The site on the target called for a binder that could handle oil and charge side by side. Its exposed strands carried greasy side chains set among acidic and basic ones, and the loops beside them offered backbone polar groups that needed hydrogen-bonding partners. A binder had to cover the greasy parts without burying a charge unpaired. The target was the large ribosomal subunit protein eL31 from Archaea, a component of the ribosome, possibly represented here by a single domain. The binder was a nanobody, which met this surface with its three CDR loops and part of its framework. Everything below is computed: the structures were predicted, and the calls of stronger or weaker binding came from scoring the predicted interfaces, not from measurement.

Target sequence: MEIVDEKFYTINLRDVWNAPRIKRAPKAVKLVKDFVKRRMKVDDVKISNAVNEEIWKRSIKKPPRKIKIRAVKDKEGQVIVFHPKGA
Starting nanobody sequence: DVQLVESGGGLVQPGGSLRLSCAASGDISSFNVMGWYRQAPGKQRELVATIFRGGQTKYADSVKGRFTISRDNAKNTVYLQMNSLRPEDTAVYYCNALRVRDPNDIGSYWGQGTLVTVSS

Computed backbone of the complex, before any changes:
């Protein structure tokens, strides 16, 4: 993967709390992906298993109001989202 | 795995210069991204400068025109040349090396940091 760009984001997840419990995790994942697609101007965003599990787990109990992520974009416009320190 | 050791920190007066080094214990050619980060007391760690495997660089707005990131692949070392230093540049500076192959194959390595103090 030839990485050409890198960004750090703090994303507000408060709006997913308005959804029914069973829909919160999918909505949080979609919110993160849509945020990154818009900011990095890409269509192909993938989230690491570690970040995905964190979002899903927190949506069941009391999800955080914000999540911090690190994103890298390759030459072909693919983006991978993971934890800021690298997971 | 790879160990990163930062050096070159110290005490310097405003307007001065320092060159930081990040020496890797192994081949750095496998890393897509290498960079310098800093953390001032009571603040979160922030990005300072990034160098990509292809040679492109990026800088935080606060350091543009004053800092230069570079690397020497033969020496497995990444540098940060810091010019026109200001008191607000005072922080512990960390080196990071990142290898990303896919969403489930991410290697990230951090050094222990080197202290830079800018004070008159």
């Amino acid at each position: 993967m030839e990485i050409v760009d890198e960004k750090f984001y703090t994303i507000n997840l408060r709006d997913v709390w308005n959804a029914p419990r069973i829909k919160r995790a999918p909505k949080a994942v979609k919110l993160v992906k849509d945020f990154v697609k818009r900011r990095m101007k890409v269509d192909d965003v993938k989230i690491s298993n570690a970040v995905n599990e964190e979002i899903w787990k927190r949506s069941i109990k009391k999800p955080p109001r914000k999540i911090k992520i690190r994103a890298v974009k390759d030459k072909e416009g693919q983006v991978i989202v993971f934890h800021p320190k690298g997971a | 795995d790879v160990q990163l050791v930062e050096s070159g920190g110290g005490l310097v007066q405003p307007g001065g210069s320092l060159r930081l080094s990040c020496a890797a214990s192994g081949d750095i050619s496998s890393f897509n991204v290498m960079g310098w980060y800093r953390q001032a007391p009571g603040k979160q760690r922030e990005l300072v400068a990034t160098i990509f495997r292809g040679g492109q660089t990026k800088y935080a707005d606060s350091v543009k025109g004053r800092f230069t990131i570079s690397r020497d692949n033969a020496k497995n070392t990444v540098y940060l040349q810091m010019n026109s230093l200001r008191p607000e540049d005072t922080a512990v500076y960390y080196c990071n090396a990142l290898r990303v192959r896919d969403p489930n194959d991410i290697g990230s390595y951090w050094g222990q940091g080197t202290l830079v103090t800018v004070s008159s």

Residues were numbered sequentially along each chain as shown, not by an antibody scheme. In the starting model, binder L98, V100 and I106 (CDR3) and F52 (CDR2) covered target residues that included I3, I80 and F82. Binder K58 paired with target D5, and binder Y37 and N96 hydrogen-bonded to target R70. The starting nanobody was the first reference, and each variant was compared with the reference current at that point.

The first variant carried P103→A in CDR3. P103 had packed against target K46 and I80. The variant was a better predicted binder and became the reference. A103 made only light contact with K46, I47, S48, N49 and I80, and neighboring N104 kept its hydrogen bond to the N49 side chain but lost the one to the N49 backbone. Since contacts shrank overall, they do not explain the gain.

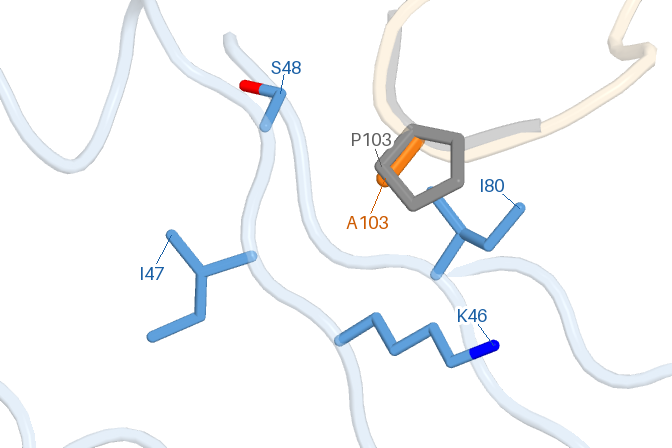
Close-up of P103→A, with the old side chain in gray, the new one in orange and target residues K46, I47, S48 and I80 in blue. The close-ups each come from a single predicted structure, whose polar contacts are dashed; a bond that most other predictions lack is treated as absent in the text.

The mutation F52→N replaced a CDR2 aromatic that had packed on target I3, V4, D5 and E6. This variant was expected to reduce affinity, and the reference was kept. N52 hydrogen-bonded to the backbone of M1, but the whole pose shifted and the salt bridge between binder K58 and target D5 was lost. A small polar side chain probably could not replace the broad greasy contact of the phenylalanine ring.

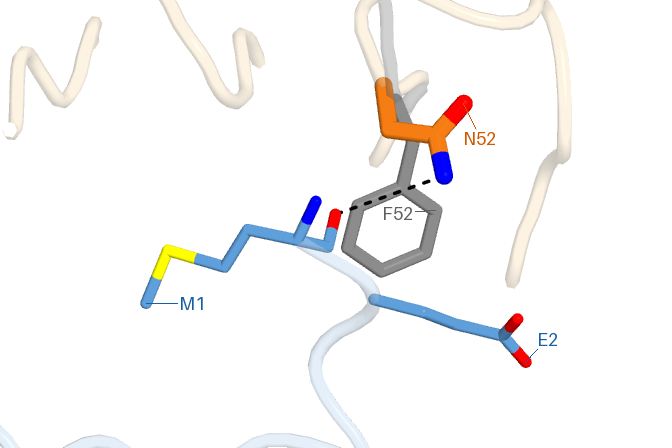
Close-up of F52→N, with the old binder laid onto the new pose and target residues M1 and E2 drawn.

Next came S108→F, late in CDR3, where the serine had hydrogen-bonded to the backbone of target K85. The result was a poorer predicted binder, so the reference stood. F108 packed on F82 and K85, while the hydrogen bonds from S108 to K85 and from binder N96 to target R70 were both gone. The likely cause is that phenylalanine has no polar group with which to replace the serine's bond.

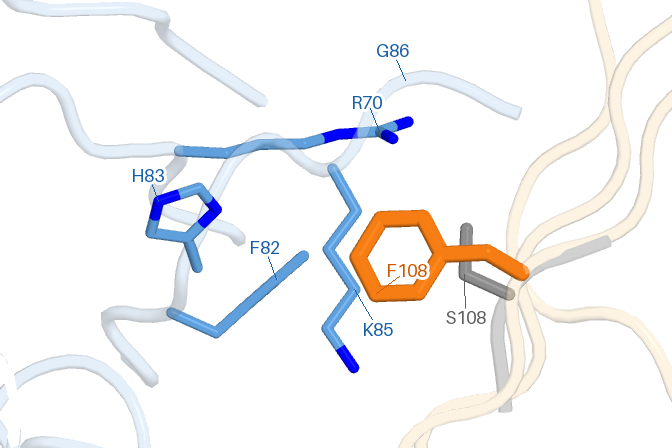
Close-up of S108→F, with target residues R70, F82, H83, K85 and G86 drawn.

S108→I tested a greasy side chain without a ring at the same position, again in place of the hydrogen bond to the K85 backbone. Affinity was expected to fall, and the variant was not carried forward. I108 also packed on F82 and K85, and binder V100 lost its contact with V72. As with phenylalanine, the added greasy contact apparently did not pay for the missing hydrogen bond.

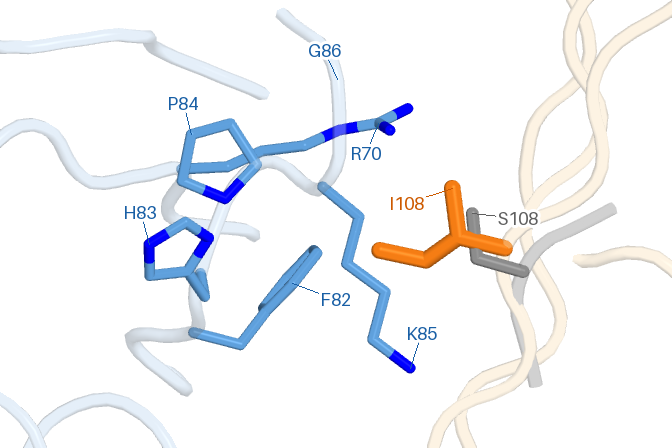
Close-up of S108→I, with target residues R70, F82, H83, P84, K85 and G86 drawn.

In S108→N, the same serine gave way to a longer, uncharged polar side chain. This variant was a better predicted binder and became the new reference. N108 hydrogen-bonded to the backbone of both P84 and G86 and packed on G86, while binder I106 gained contact with A87. Some contacts were lost, including the hydrogen bond from binder W110 to the K85 backbone. The amide group, polar but uncharged, probably suited the exposed backbone of this loop.

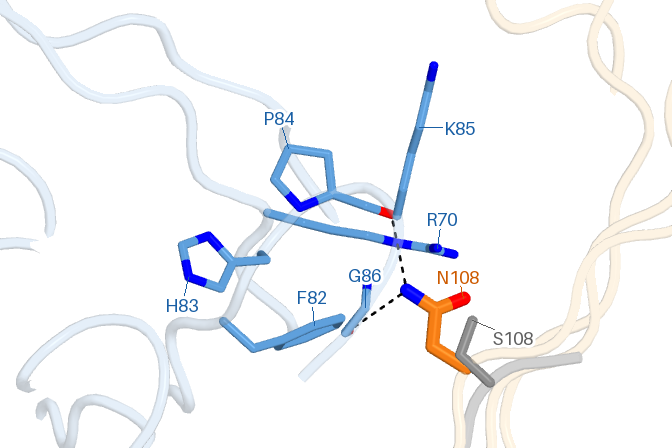
Close-up of S108→N, with target residues R70, F82, H83, P84, K85 and G86 drawn.

D102→W put a large aromatic in the middle of CDR3, where the aspartate had only grazed target I80. The variant was a poorer predicted binder, and the reference did not change. W102 touched I80 no more than the aspartate had, and N104 even gained a hydrogen bond to the N49 backbone and packing on N49. The contacts therefore give no reason for the decline.

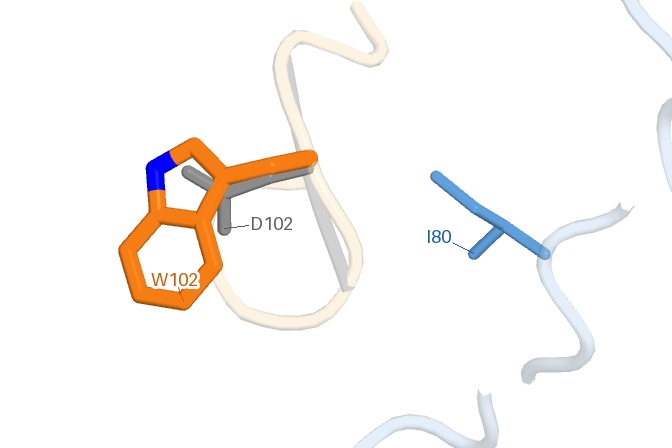
Close-up of D102→W, with target residue I80 drawn.

N108→Y returned to the asparagine that had bonded to the P84 and G86 backbone. Predicted affinity was essentially unchanged, and the asparagine was retained. Y108 packed on F82 and K85 and hydrogen-bonded to the backbone of H83, whereas N104 lost its bond to N49 and I106 its contact with A87. Tyrosine combines a ring with a polar hydroxyl, which may be why it held level here.

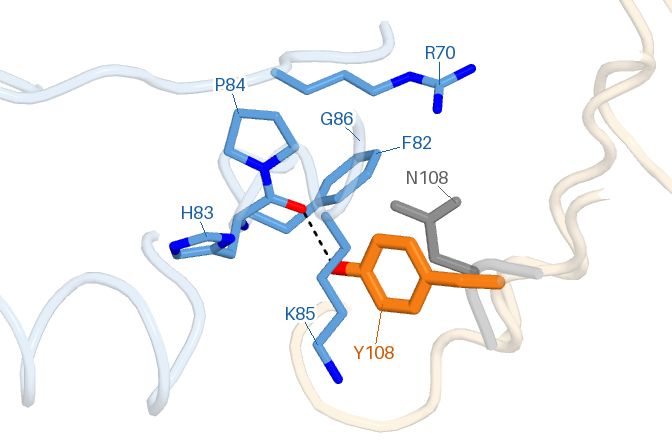
Close-up of N108→Y, with target residues R70, F82, H83, P84, K85 and G86 drawn.

N108→D kept nearly the same size and shape but introduced a negative charge in place of the amide that had served P84 and G86. The variant was expected to reduce affinity and was set aside. This was despite a new salt bridge from D108 to target R70 and a hydrogen bond to the K85 backbone. Lost were the N104 bond to N49 and the I106 contact with A87. The cost of burying a charge may have outweighed the new pairing, though the contacts alone do not settle it.

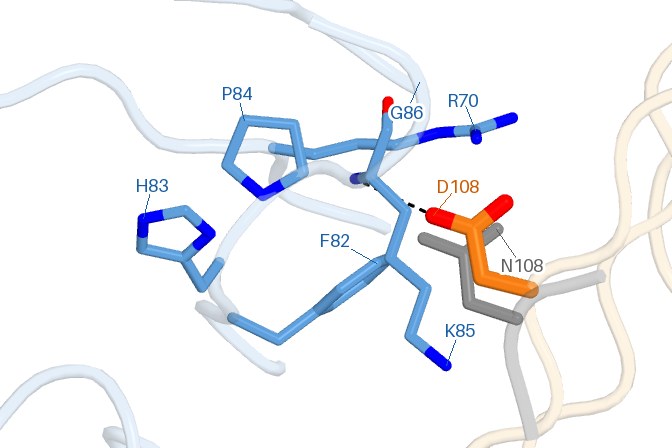
Close-up of N108→D, with target residues R70, F82, H83, P84, K85 and G86 drawn.

L98→K + I106→P changed two greasy CDR3 residues together. L98 had packed on F82, and I106 on F82 and A87. The pair made a far poorer predicted binder, and the reference remained. The model placed neither new side chain reliably, so no new contacts can be described. Nor can the loss be divided between the two mutations from this variant.

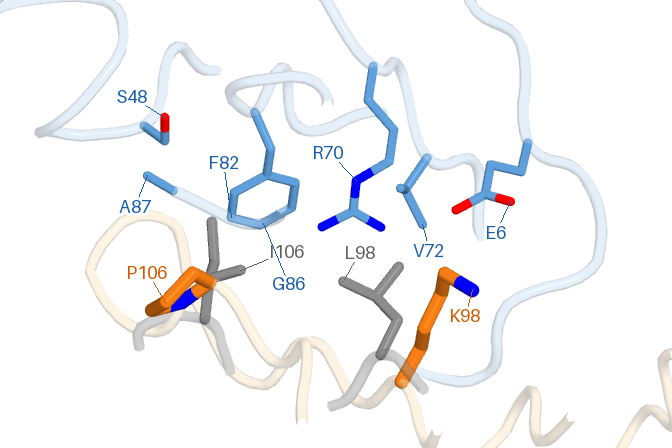
Close-up of L98→K + I106→P, with target residues E6, S48, R70, V72, F82, G86 and A87 drawn.

I106→V trimmed a single carbon from the side chain that had covered F82 and A87. Even so, the variant was a poorer predicted binder, and isoleucine stayed. V106 still packed on F82 but no longer reached A87, and binder W110 lost its packing on K85. The shorter side chain probably filled the site less completely.

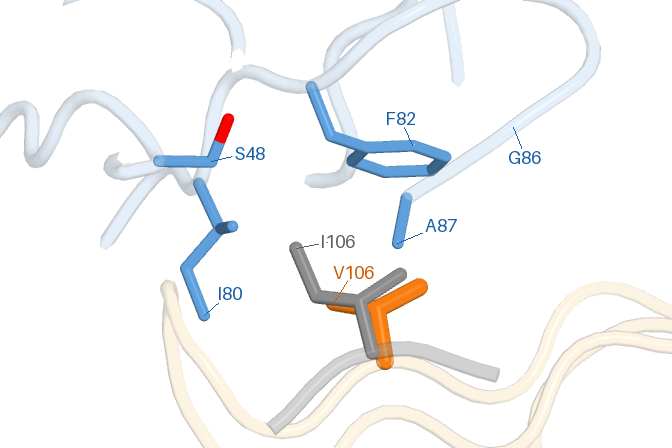
Close-up of I106→V, with target residues S48, I80, F82, G86 and A87 drawn.

L98→R replaced the leucine on F82 with a long, positively charged side chain, this time as a single mutation. Affinity was expected to drop sharply, and the reference was unchanged. The position of R98 was not predicted with confidence. A likely reason is that a positive charge was poorly suited to a greasy contact with basic R70 nearby.

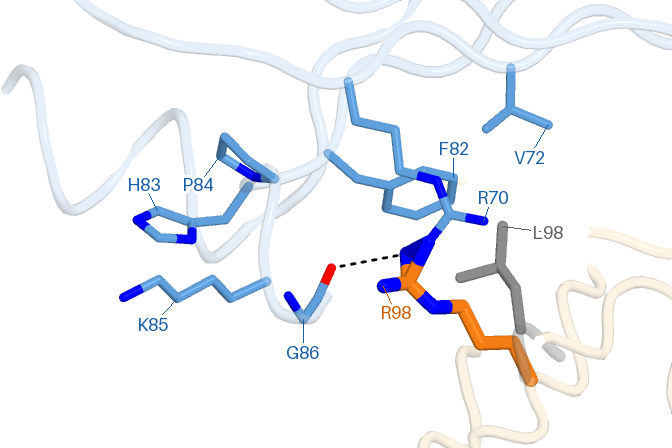
Close-up of L98→R, with target residues R70, V72, F82, H83, P84, K85 and G86 drawn.

I106→T tested a polar side chain close to valine in size, again where isoleucine had packed on F82 and A87. It was a far poorer predicted binder and was not adopted. T106 only brushed A87 and no longer packed on F82, although L98 and V100 picked up contacts with R70 and F82, respectively. The polar hydroxyl was probably a poor match for this greasy spot.

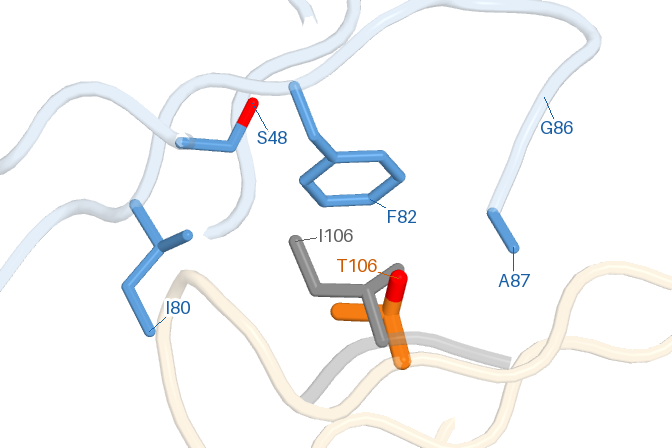
Close-up of I106→T, with target residues S48, I80, F82, G86 and A87 drawn.

N104→D + I106→T combined that threonine with a new acid at the CDR3 residue that had hydrogen-bonded to N49. This variant, too, was expected to reduce affinity strongly, and the reference held. D104 bonded to both the side chain and backbone of N49 and packed on it, while T106 again only brushed A87. The threonine alone had already scored far worse, so the effect of D104 remains unresolved.

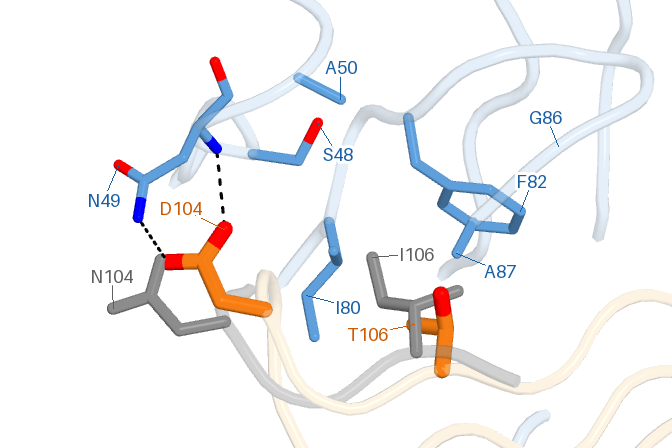
Close-up of N104→D + I106→T, with target residues S48, N49, A50, I80, F82, G86 and A87 drawn.

L98→F kept the position greasy but swapped the leucine on F82 for a bulkier ring. The outcome was a far poorer predicted binder, and leucine was kept. F98 packed on R70, V72 and F82, more than leucine had, yet N108 lost its bond to the P84 backbone and W110 its packing on K85. The larger ring may have disturbed these neighbors.

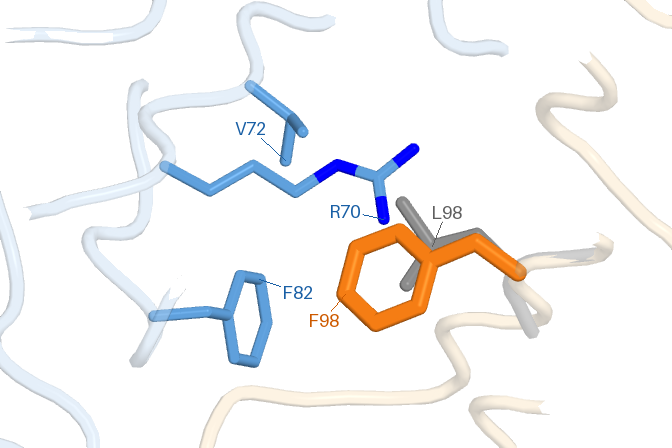
Close-up of L98→F, with target residues R70, V72 and F82 drawn.

V33→L + T50→I altered CDR1 and CDR2 together. V33 had packed on I3, and T50 had hydrogen-bonded to E6. The variant was a better predicted binder and became the reference. L33 lightly touched I3, E6 and R70, and I50 packed on E6. Elsewhere, N108 gained hydrogen bonds to R70 and the H83 backbone, and W110 gained one to the P84 backbone. These added bonds may have contributed, but the two mutations were not separated.

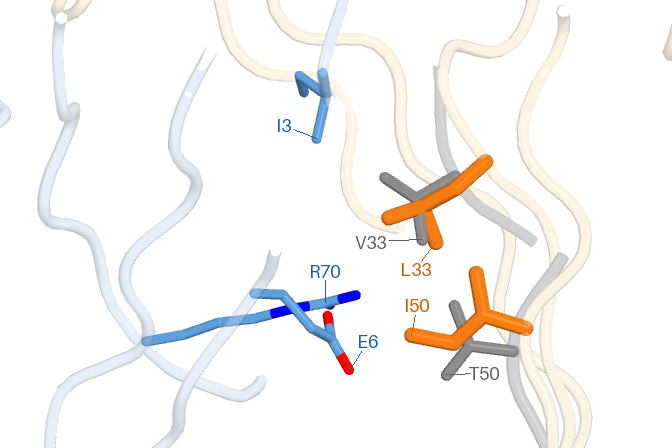
Close-up of V33→L + T50→I, with target residues I3, E6 and R70 drawn.

I50→P + A103→L changed the new isoleucine, which had packed on E6, and the alanine that lightly touched K46 through N49 and I80. This was a poorer predicted binder, and neither mutation was kept. P50 only grazed E6, while L103 packed on K46, I47, S48 and I80, and V100 lost its contact with I80. The drop cannot be assigned to either mutation alone.

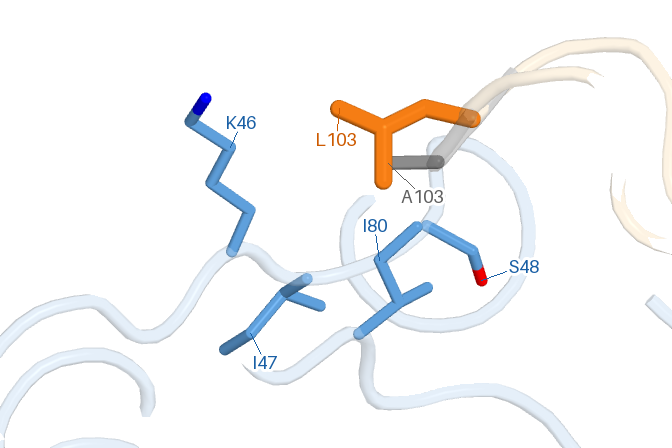
Close-up of I50→P + A103→L, with target residues K46, I47, S48 and I80 drawn for the A103→L site.

A103→P restored the original proline in place of the lightly touching alanine, now in the improved background. The variant was predicted to bind about as well as the reference, which was retained. P103 packed on K46 and I80 again, with no clear benefit from the added contact.

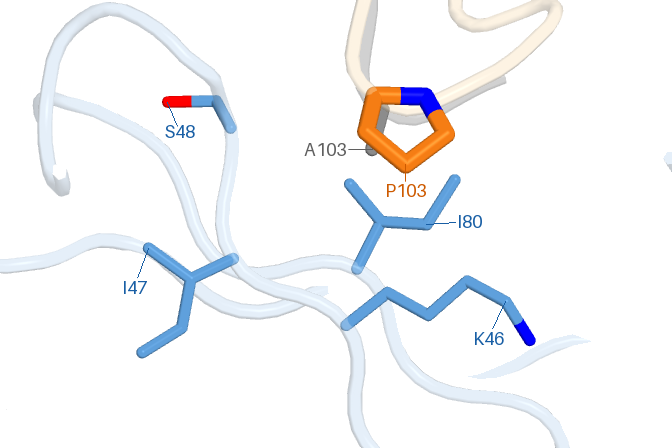
Close-up of A103→P, with target residues K46, I47, S48 and I80 drawn.

The best design was therefore the V33→L + T50→I variant, which also carried P103→A and S108→N. It was a far better predicted binder than the starting nanobody.

Final nanobody sequence: DVQLVESGGGLVQPGGSLRLSCAASGDISSFNLMGWYRQAPGKQRELVAIIFRGGQTKYADSVKGRFTISRDNAKNTVYLQMNSLRPEDTAVYYCNALRVRDANDIGNYWGQGTLVTVSS

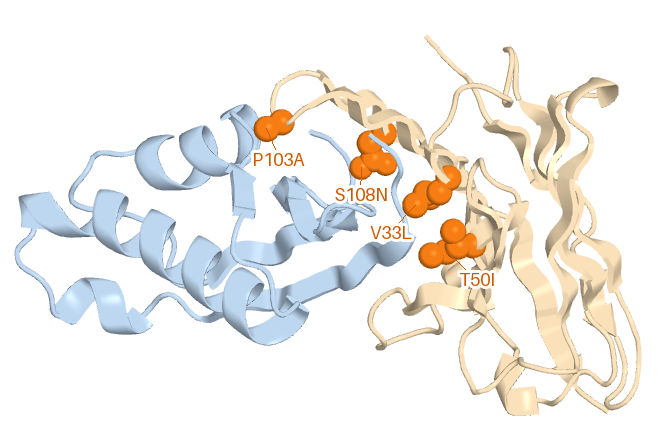
The whole final complex, with the target in pale blue, the binder in pale orange and the side chains that differ from the start shown as orange spheres.

Taken together, the predictions favored a binder with a closely fitted greasy core and an uncharged polar edge. Binder position 98 favored leucine against F82: arginine and the bulkier phenylalanine were each far worse. Position 106 favored isoleucine, since valine lost ground and threonine lost much more. Position 52 favored phenylalanine over asparagine against I3, V4 and D5. Position 108, facing the H83 to G86 loop, favored an uncharged side chain able to hydrogen-bond: asparagine surpassed serine and tyrosine matched asparagine, whereas phenylalanine, isoleucine and aspartate fell short. Position 103 was less decided, because alanine improved on proline at first but only equaled it later. Leucine at 33 and isoleucine at 50 were favored as a pair, with their separate effects unknown. Tryptophan at 102 was best avoided, for reasons the contacts did not show. More contact was not reliably better, and on this target the predictions rewarded fit and matched polarity over bulk or added charge.